Swaps in a minibinder against FlgN, trial by trial

The target is the flagellar biosynthesis protein FlgN from Enterobacterales.

Target sequence: MSNAAQCVKTLIEGLIKDRQHYIALNSLLQRQRNHIIARAAAELDEVNRQIMVIYQELTQHSQQRYRLLETLGIPVSSQGVQRLITRLPDTHRSAVATLWQDLQKQATSCHTANEYNGRLMNMQESILTNIINAGEPENWLYQQV

Starting binder, 63 residues: MTRKEAEELKKELEKEFEKLFKEYEEKKKKGKNPFEVIELEIKIYKVDNMKQGLVMYFLMDFI

Structure prediction before any mutation:
């Protein structure tokens, strides 16, 4: 088996694993949202731990994908991955293209979900800041005039 | 965003987390105002969310 064929095989195996990681991450981000709303601190801490484990795996596989594309002489970009897919044997090309497209969809969903959860935390903080500021009666009580 | 800028931001977020956690522990011990303790909890979770967002930013750069 050529070095190039082994690189392509390893790259595809990494895409399969990363698609599963993004699917699991999407589920964890939905659970995170629910725990933010419910103010379930212990459950939120556990979900955050699991999320960080997935991010570590995704980061390692992203670095490996960069190295494999460099070895293959292919641009290190999503366009480069797409170019690689068009050069695959007919028997596998459609399946790997679907895999890549679903991976991109799942990753985009994770990004959107993470931003939404951040906005939710911003809203909770703003509400509490207003409650705290309104609850400073000694300053109001000592105002003359 | 460069790799150097990202490492600097990561370090700043870690410093902010430590500062908030120390303040949270102090307010929790005093037990004077439960809304202030809850506000600090939310601020800590926001820092965690920003750290997660930084990782996702670099992952999406390739996607």
């Amino acid at each position: 088996m050529s070095n190039a064929a082994q690189c392509v095989k390893t790259l595809i195996e990494g895409l399969i694993k990363d698609r599963q990681h993004y699917i699991a991450l999407n589920s964890l981000l939905q659970r995170q949202r629910n725990h933010i709303i419910a103010r379930a601190a212990a459950e939120l801490d556990e979900v955050n731990r699991q999320i960080m484990v997935i991010y570590q795996e995704l980061t390692q596989h992203s670095q490996q994908r960069y190295r494999l594309l460099e070895t293959l002489g292919i641009p290190v970009s999503s366009q480069g991955v797409q170019r690689l897919i068009t050069r695959l044997p007919d028997t596998h090309r459609s399946a790997v293209a679907t895999l890549w497209q679903d991976l991109q969809k799942q990753a985009t969903s994770c990004h959107t979900a993470n931003e939404y959860n951040g906005r939710l935390m911003n809203m909770q903080e703003s509400i509490l800041t207003n409650i705290i500021n309104a609850g400073e009666p000694e300053n109001w009580l000592y105002q003359q005039v | 965003m460069t790799r150097k800028e990202a490492e600097e931001l990561k370090k700043e977020l870690e410093k902010e987390f430590e500062k908030l956690f120390k303040e949270y522990e102090e307010k929790k011990k005093k037990g004077k105002n439960p809304f202030e303790v809850i506000e600090l909890e939310i601020k800590i979770y926001k820092v965690d969310n920003m750290k997660q967002g930084l990782v996702m930013y670099f992952l999406m750069d390739f996607i």

Nothing here was measured in an experiment: the structures, and every verdict on binding, are computational predictions.

Trial 1 makes three swaps in the binder's second helix: K to N at position 46, V to F at position 55 and M to T at position 60. In the starting design, K46 forms a salt bridge with the target's E125 and an H-bond to its N122, V55 packs on Y55, and M60 covers A107, T108 and H111. The triple variant is far inferior by the score, so the start remains the incumbent. The model finds no pose it trusts, so there are no new contacts to read. One likely factor is that N46, shorter and uncharged, cannot replace the salt bridge to E125.

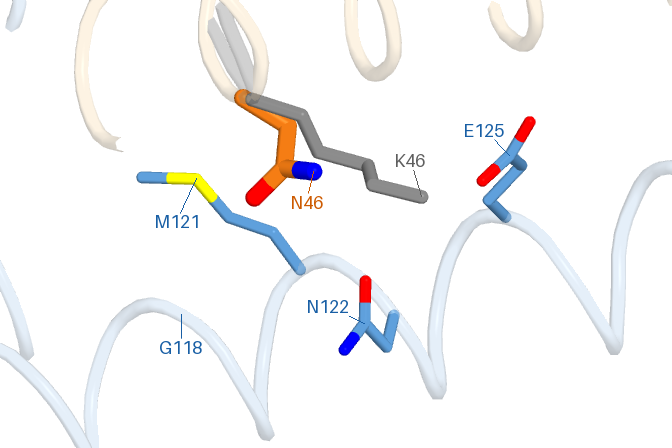
K46N laid onto the earlier design's pose, with the old side chain gray, the new one orange and the target's G118, M121, N122 and E125 blue. Only one of the repeated predictions is pictured each time, with dashes for its possible hydrogen bonds; the text goes by what most predictions agree on, which may be fewer bonds.

Trial 2 combines E to N at position 41, Q to E at position 52 and M to G at position 60, all in the same helix. E41 has no steady contact with the target. Q52 H-bonds to the target's Q32 and N48 and packs on I51 and Y55, while M60 sits on A107, T108 and H111. This set is far inferior by the score, and the incumbent stands. Again the predicted pose is unreliable. Glycine removes the whole side chain at position 60 and tends to loosen a helix, which may contribute.

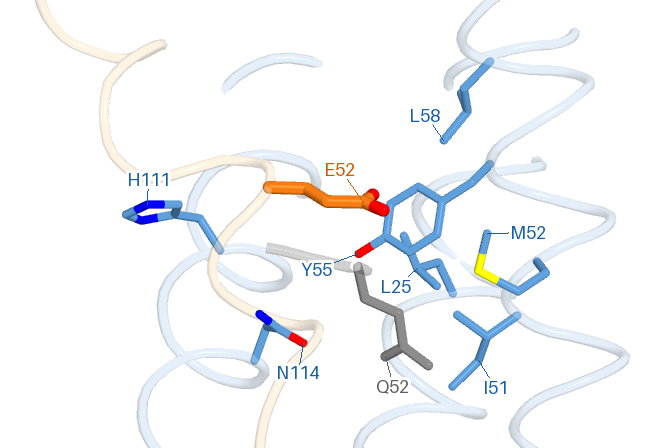
Q52E laid onto the earlier design's pose, near the target's I51, M52, Y55, L58, H111 and N114.

Trial 3 swaps F to S at position 35, V to Y at position 55 and M to F at position 56. F35, near the start of the helix, packs on the target's L128, I131 and I132. V55 touches Y55, and M56 lies against Y55, C110 and H111. By the score the result is far inferior, and the incumbent is kept. The two aromatic swaps do gain contacts, Y55 of the binder with the target's M52 and F56 with N114. S35, however, only grazes L128, and nearby E39 and K43 lose contacts too. A small polar serine probably offers little to that greasy patch.

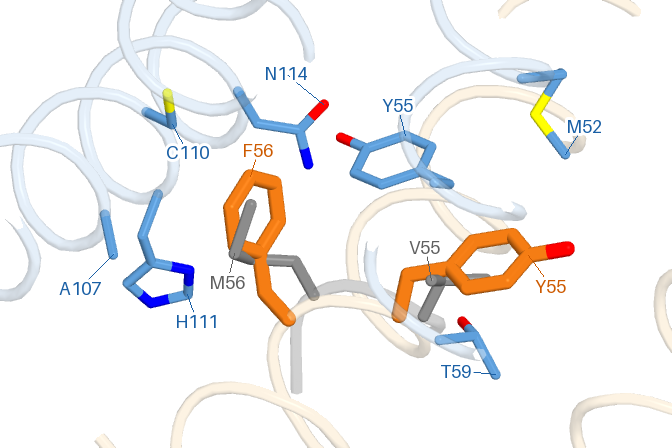
V55Y and M56F, with the target's M52, Y55, C110, H111 and N114.

Trial 4 pairs E to A at position 36 with I to E at position 63. E36 packs on the target's I132. I63, the last residue, lies in a loop after the helix, where it packs on W100, L103 and Q104 and its backbone H-bonds to Q104. The pair is inferior by the score, so nothing is carried forward. E63 has no steady contact with the target, and A36 only brushes I132. A likely reason is that a charged side chain gains little beside nonpolar W100 and L103.

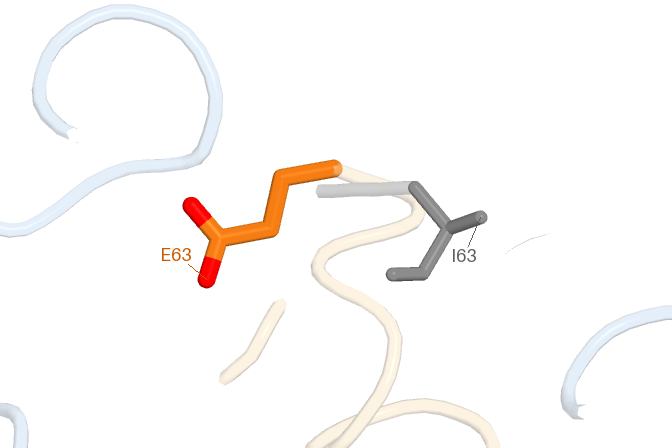
I63E, with the old binder laid onto the new pose; no target residue is close enough to be drawn.

Trial 5 brings E to R at position 39, E to D at position 41 and L to Y at position 59. E39 packs on the target's L128 and I132 and H-bonds to T129, E41 is idle, and L59 packs on Y55 and L58. The variant is far inferior by the score, and the incumbent stays. No dependable pose emerges. Tyrosine is bulkier and more polar than leucine, so it may fit poorly at position 59, though the trial cannot separate that from the charge reversal at 39.

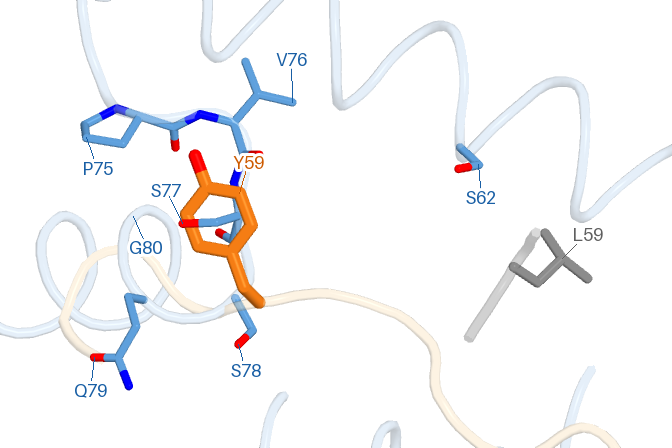
L59Y laid onto the earlier design's pose, near the target's S62, P75, V76, S77 and S78.

Trial 6 has two swaps, Q to H at position 52 and M to T at position 60. The old Q52 H-bonds to the target's Q32 and N48, and the old M60 covers A107, T108 and H111. Once more the score puts the variant far behind, decidedly inferior to an unchanged incumbent. The pose is too uncertain to interpret. Threonine is shorter than methionine and would be expected to cover less of the target's surface.

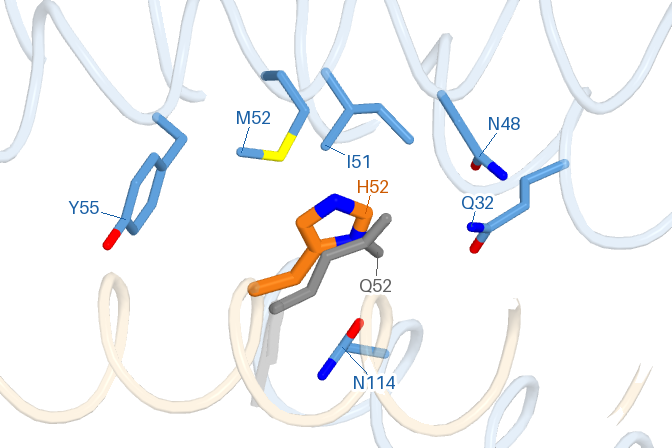
Q52H, with the target's Q32, N48, I51, M52, Y55 and N114.

Trial 7 changes the binder's tail: M to N at position 60, F to Q at position 62 and I to Q at position 63. F62 packs on the target's R65, L69, V76 and S77, with a backbone-to-backbone H-bond to S78; M60 and I63 make the contacts already described. The trio is inferior by the score, and the incumbent holds. Q62 finds polar partners, H-bonding to Y66 and to the backbone of S78, but N60 and Q63 make no steady contact. The new H-bonds probably don't repay the lost nonpolar packing.

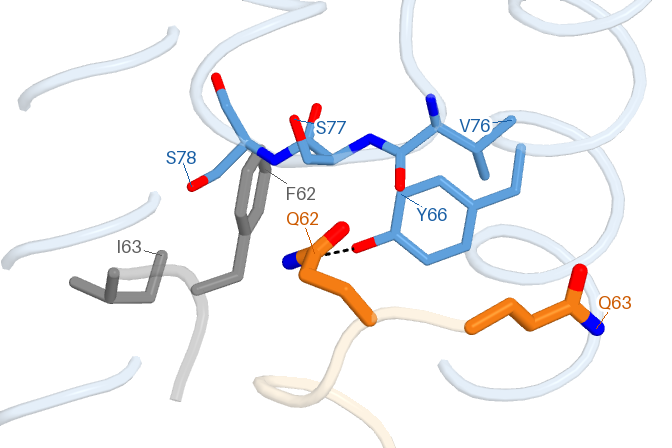
F62Q and I63Q, with the old binder laid onto the new pose and the target's Y66, V76, S77 and S78.

Trial 8 joins I to E at position 42 with K to G at position 46. I42 packs on the target's Q124, E125 and L128, one helical turn before K46 with its salt bridge to E125. This pair is far inferior by the score and is dropped. The model has no confidence in the placement. Charge offers a plausible reason: the swaps add a negative group near E125 and remove the positive one that pairs with it.

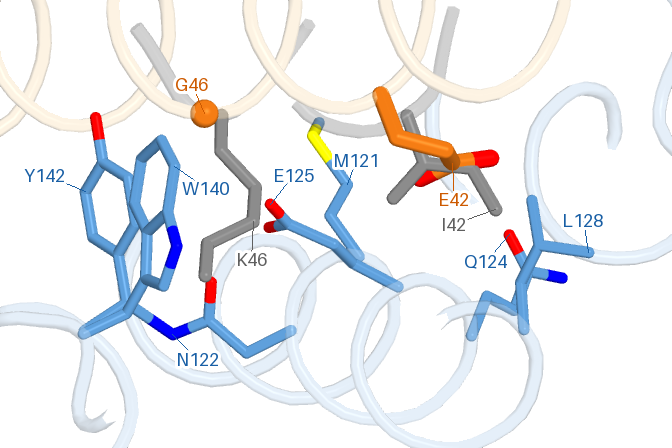
I42E and K46G, with the target's M121, N122, Q124, E125 and L128.

Trial 9 applies K to S at position 43, D to N at position 48 and M to S at position 60. K43 packs on the target's E125, D48 hardly meets N48, and M60 makes its usual contacts with A107, T108 and H111. The outcome is far inferior by the score, leaving the incumbent in place. The pose can't be relied on. Serine is small and polar, so at position 60 it probably gives up most of methionine's packing.

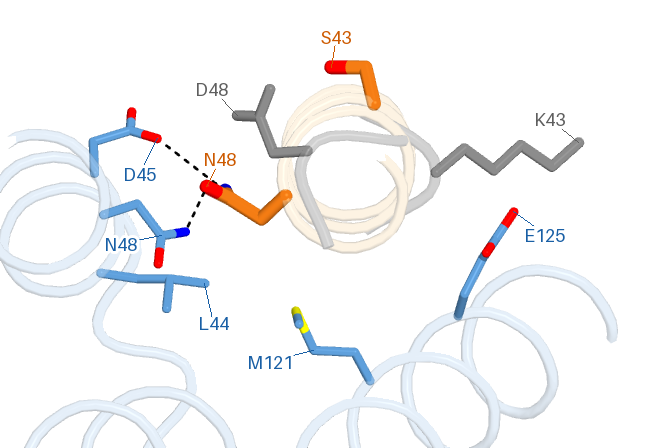
K43S and D48N, with the target's L44, D45, N48, M121 and E125.

Trial 10 swaps E to F at position 39 and N to R at position 49. E39 packs on the target's L128 and I132 and H-bonds to T129. N49 H-bonds to both the side chain and the backbone of N114 and packs on M121. The variant is far inferior by the score, so the incumbent survives. Yet F39 still packs on L128 and I132, and R49 keeps the H-bonds to N114, adds one to Q32 and reaches N117 and G118. F35, K43 and K46 each lose a contact, but the contacts alone don't explain so large a drop.

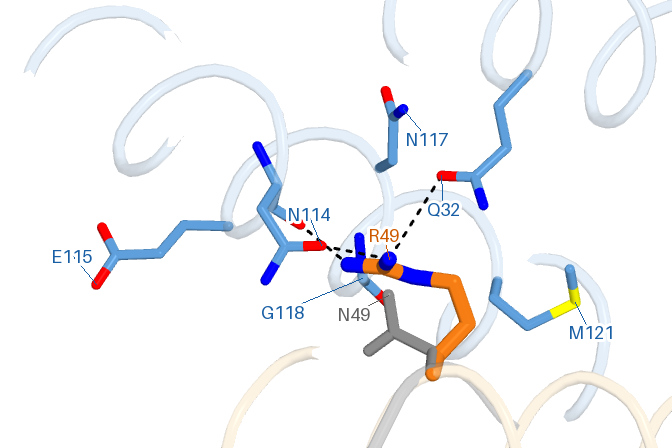
N49R, with the target's Q32, N114, N117, G118 and M121.

Trial 11 consists of I to A at position 42, D to N at position 48 and G to A at position 53. Only I42 makes firm contacts, with the target's Q124, E125 and L128; D48 and G53 merely brush it. The set is inferior by the score, and the incumbent is retained. A42 keeps L128 alone, the pose shifts, and F35 loses all its packing, while Y45 gains Q124 and E125. Alanine's smaller side chain may fill the space at position 42 too poorly to hold the helix in place.

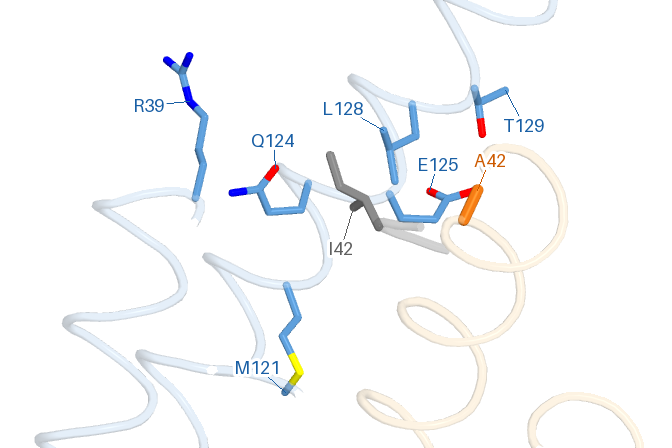
I42A, with the target's R39, M121, Q124, E125 and L128.

Trial 12 swaps F to L at position 35 and I to L at position 63, one at each end of the interface. F35 packs on the target's L128, I131 and I132; I63 packs on W100, L103 and Q104, with a backbone H-bond to Q104. The pair is superior by the score and becomes the new incumbent. L35 keeps L128 and I132. L63 packs on Y22, W100 and L103, and its backbone H-bonds to both S78 and Q104. Both positions stay nonpolar, which probably suits these surfaces, but the two contributions can't be separated.

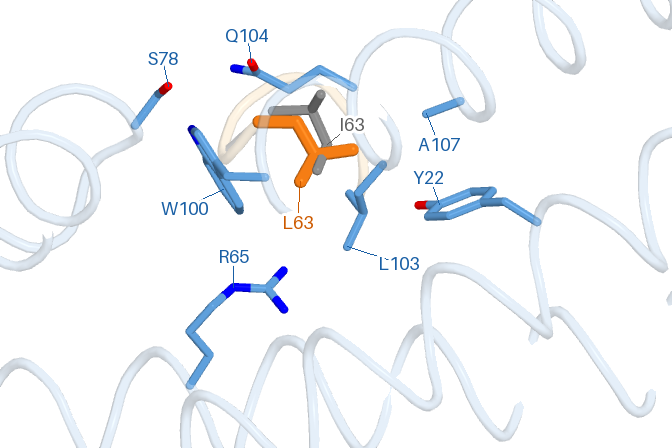
I63L, with the target's Y22, S78, W100, L103 and Q104.

Trial 13, built on that design, pairs E to D at position 36 with L to F at position 59. E36 now only skims the target's I132, and L59 packs on Y55 and L58. The variant is far inferior by the score, and the incumbent from trial 12 stays. D36 still skims I132. F59 turns to R65, W100, L103 and A107, while M56 loses Y22 and A107 and L63 loses Y22. The larger aromatic ring probably crowds out its neighbours.

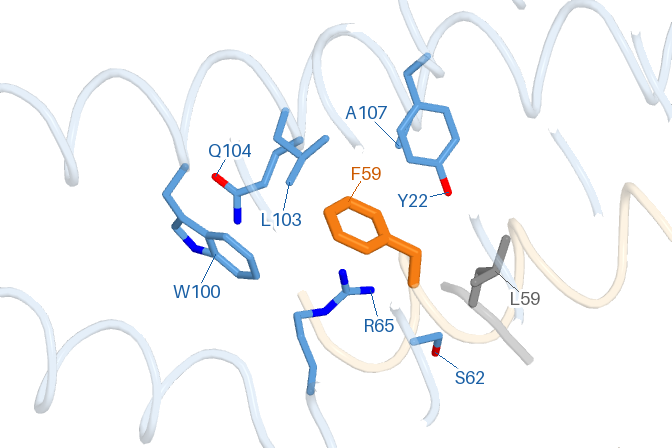
L59F, with the target's Y22, R65, W100, L103 and A107.

Trial 14 makes three swaps: E to L at position 39, Y to D at position 45 and D to Q at position 61. E39 packs on the target's L128 and I132 and H-bonds to T129. Y45 packs on L44 and M121 and H-bonds to D45, and D61 touches nothing steadily. The trio is superior by the score and is carried forward as the incumbent. L39 packs on E125, L128 and I132. D45 of the binder forms a salt bridge with the target's R39, despite sitting near the like-charged D45 of the target. That new charge pairing may help, but no variant isolates it.

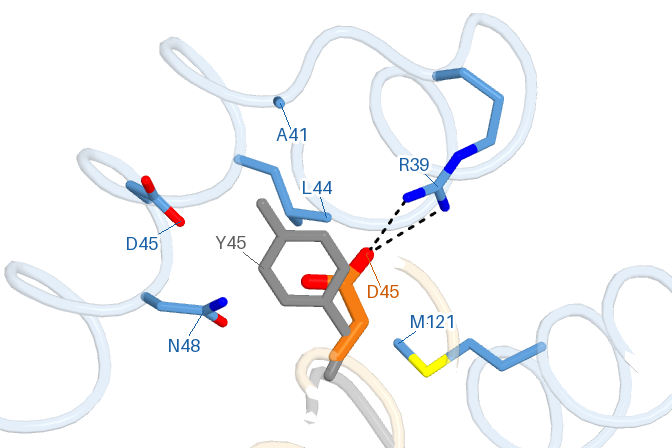
Y45D, with the target's R39, L44, D45, N48 and M121.

Trial 15 takes K to E at position 43, N to D at position 49 and Q to I at position 52. K43 packs on the target's E125, N49 H-bonds to N114, and Q52 H-bonds to Q32 and N48. This combination is far inferior by the score, and the incumbent is unchanged. No trustworthy pose results. E43 would put a negative charge where a positive one had faced E125, a likely source of repulsion.

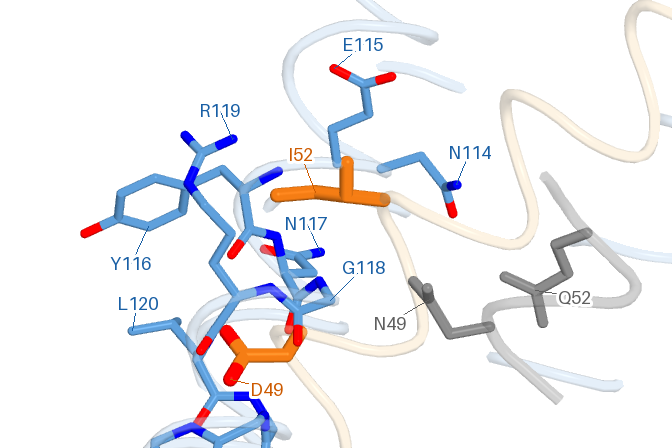
N49D and Q52I laid onto the earlier design's pose, near the target's N114, N117, G118 and M121.

Trial 16 swaps K to F at position 46, N to V at position 49 and F to M at position 62. K46 holds its salt bridge to the target's E125 and H-bond to N122, N49 its H-bonds to N114, and F62 packs on Y66 and V76. The variant is inferior by the score and is not kept. F46 packs on G118, M121 and N122, V49 keeps only a backbone H-bond to N114, and M62 moves to S62, Q63 and Y66. Nonpolar side chains at 46 and 49 cannot replace the lost polar bonds, which probably matters.

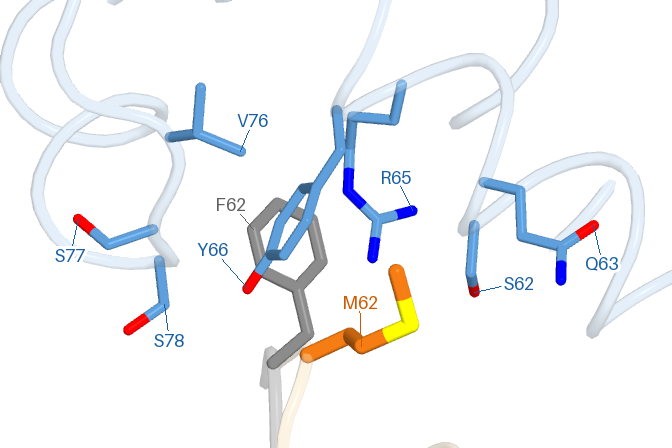
F62M, with the target's S62, R65, Y66, V76 and S77.

The best design is therefore the one from trial 14, which is superior to the start by the score and carries F35L, E39L, Y45D, D61Q and I63L.

Final binder: MTRKEAEELKKELEKEFEKLFKEYEEKKKKGKNPLEVILLEIKIDKVDNMKQGLVMYFLMQFL

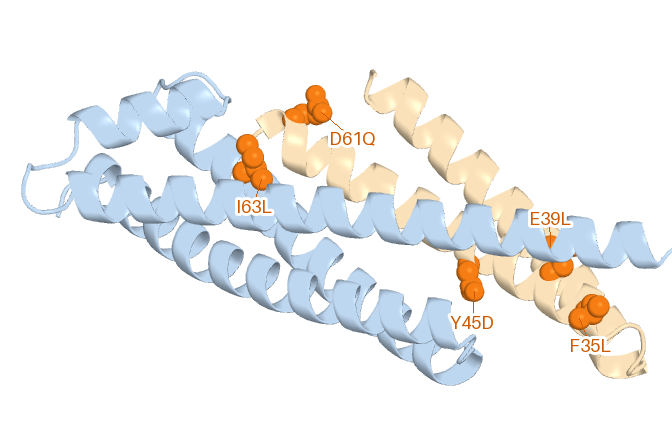
The whole final complex, target pale blue and binder pale orange, with the side chains that differ from the start as orange spheres.

What does this target want from a binder? The predictions favor one long helix that is greasy at both ends and polar in between. Near its start, leucine at 35 and 39 and isoleucine at 42 suit the target's L128 and its surroundings. Serine at 35 and glutamate or alanine at 42 appear only in losing sets. Phenylalanine at 39 also loses, but alongside N49R, so its own effect is unknown.

In the middle, the predictions favor keeping K43 and K46 near the target's E125, N49 on N114, and Q52 on Q32 and N48. Every replacement tried at these four positions loses, though always in company. Aspartate at 45 can pair with R39, and it arrives in a winning set.

Toward the end, they favor M56, L59 and M60, then F62 and a leucine at 63. Avoid small or polar side chains at 60, larger aromatics at 59, and glutamate or glutamine at 63. Extra contacts are no guarantee, as N49R shows. Since nearly every lesson comes from combined swaps, single swaps would be the cleanest way to test them.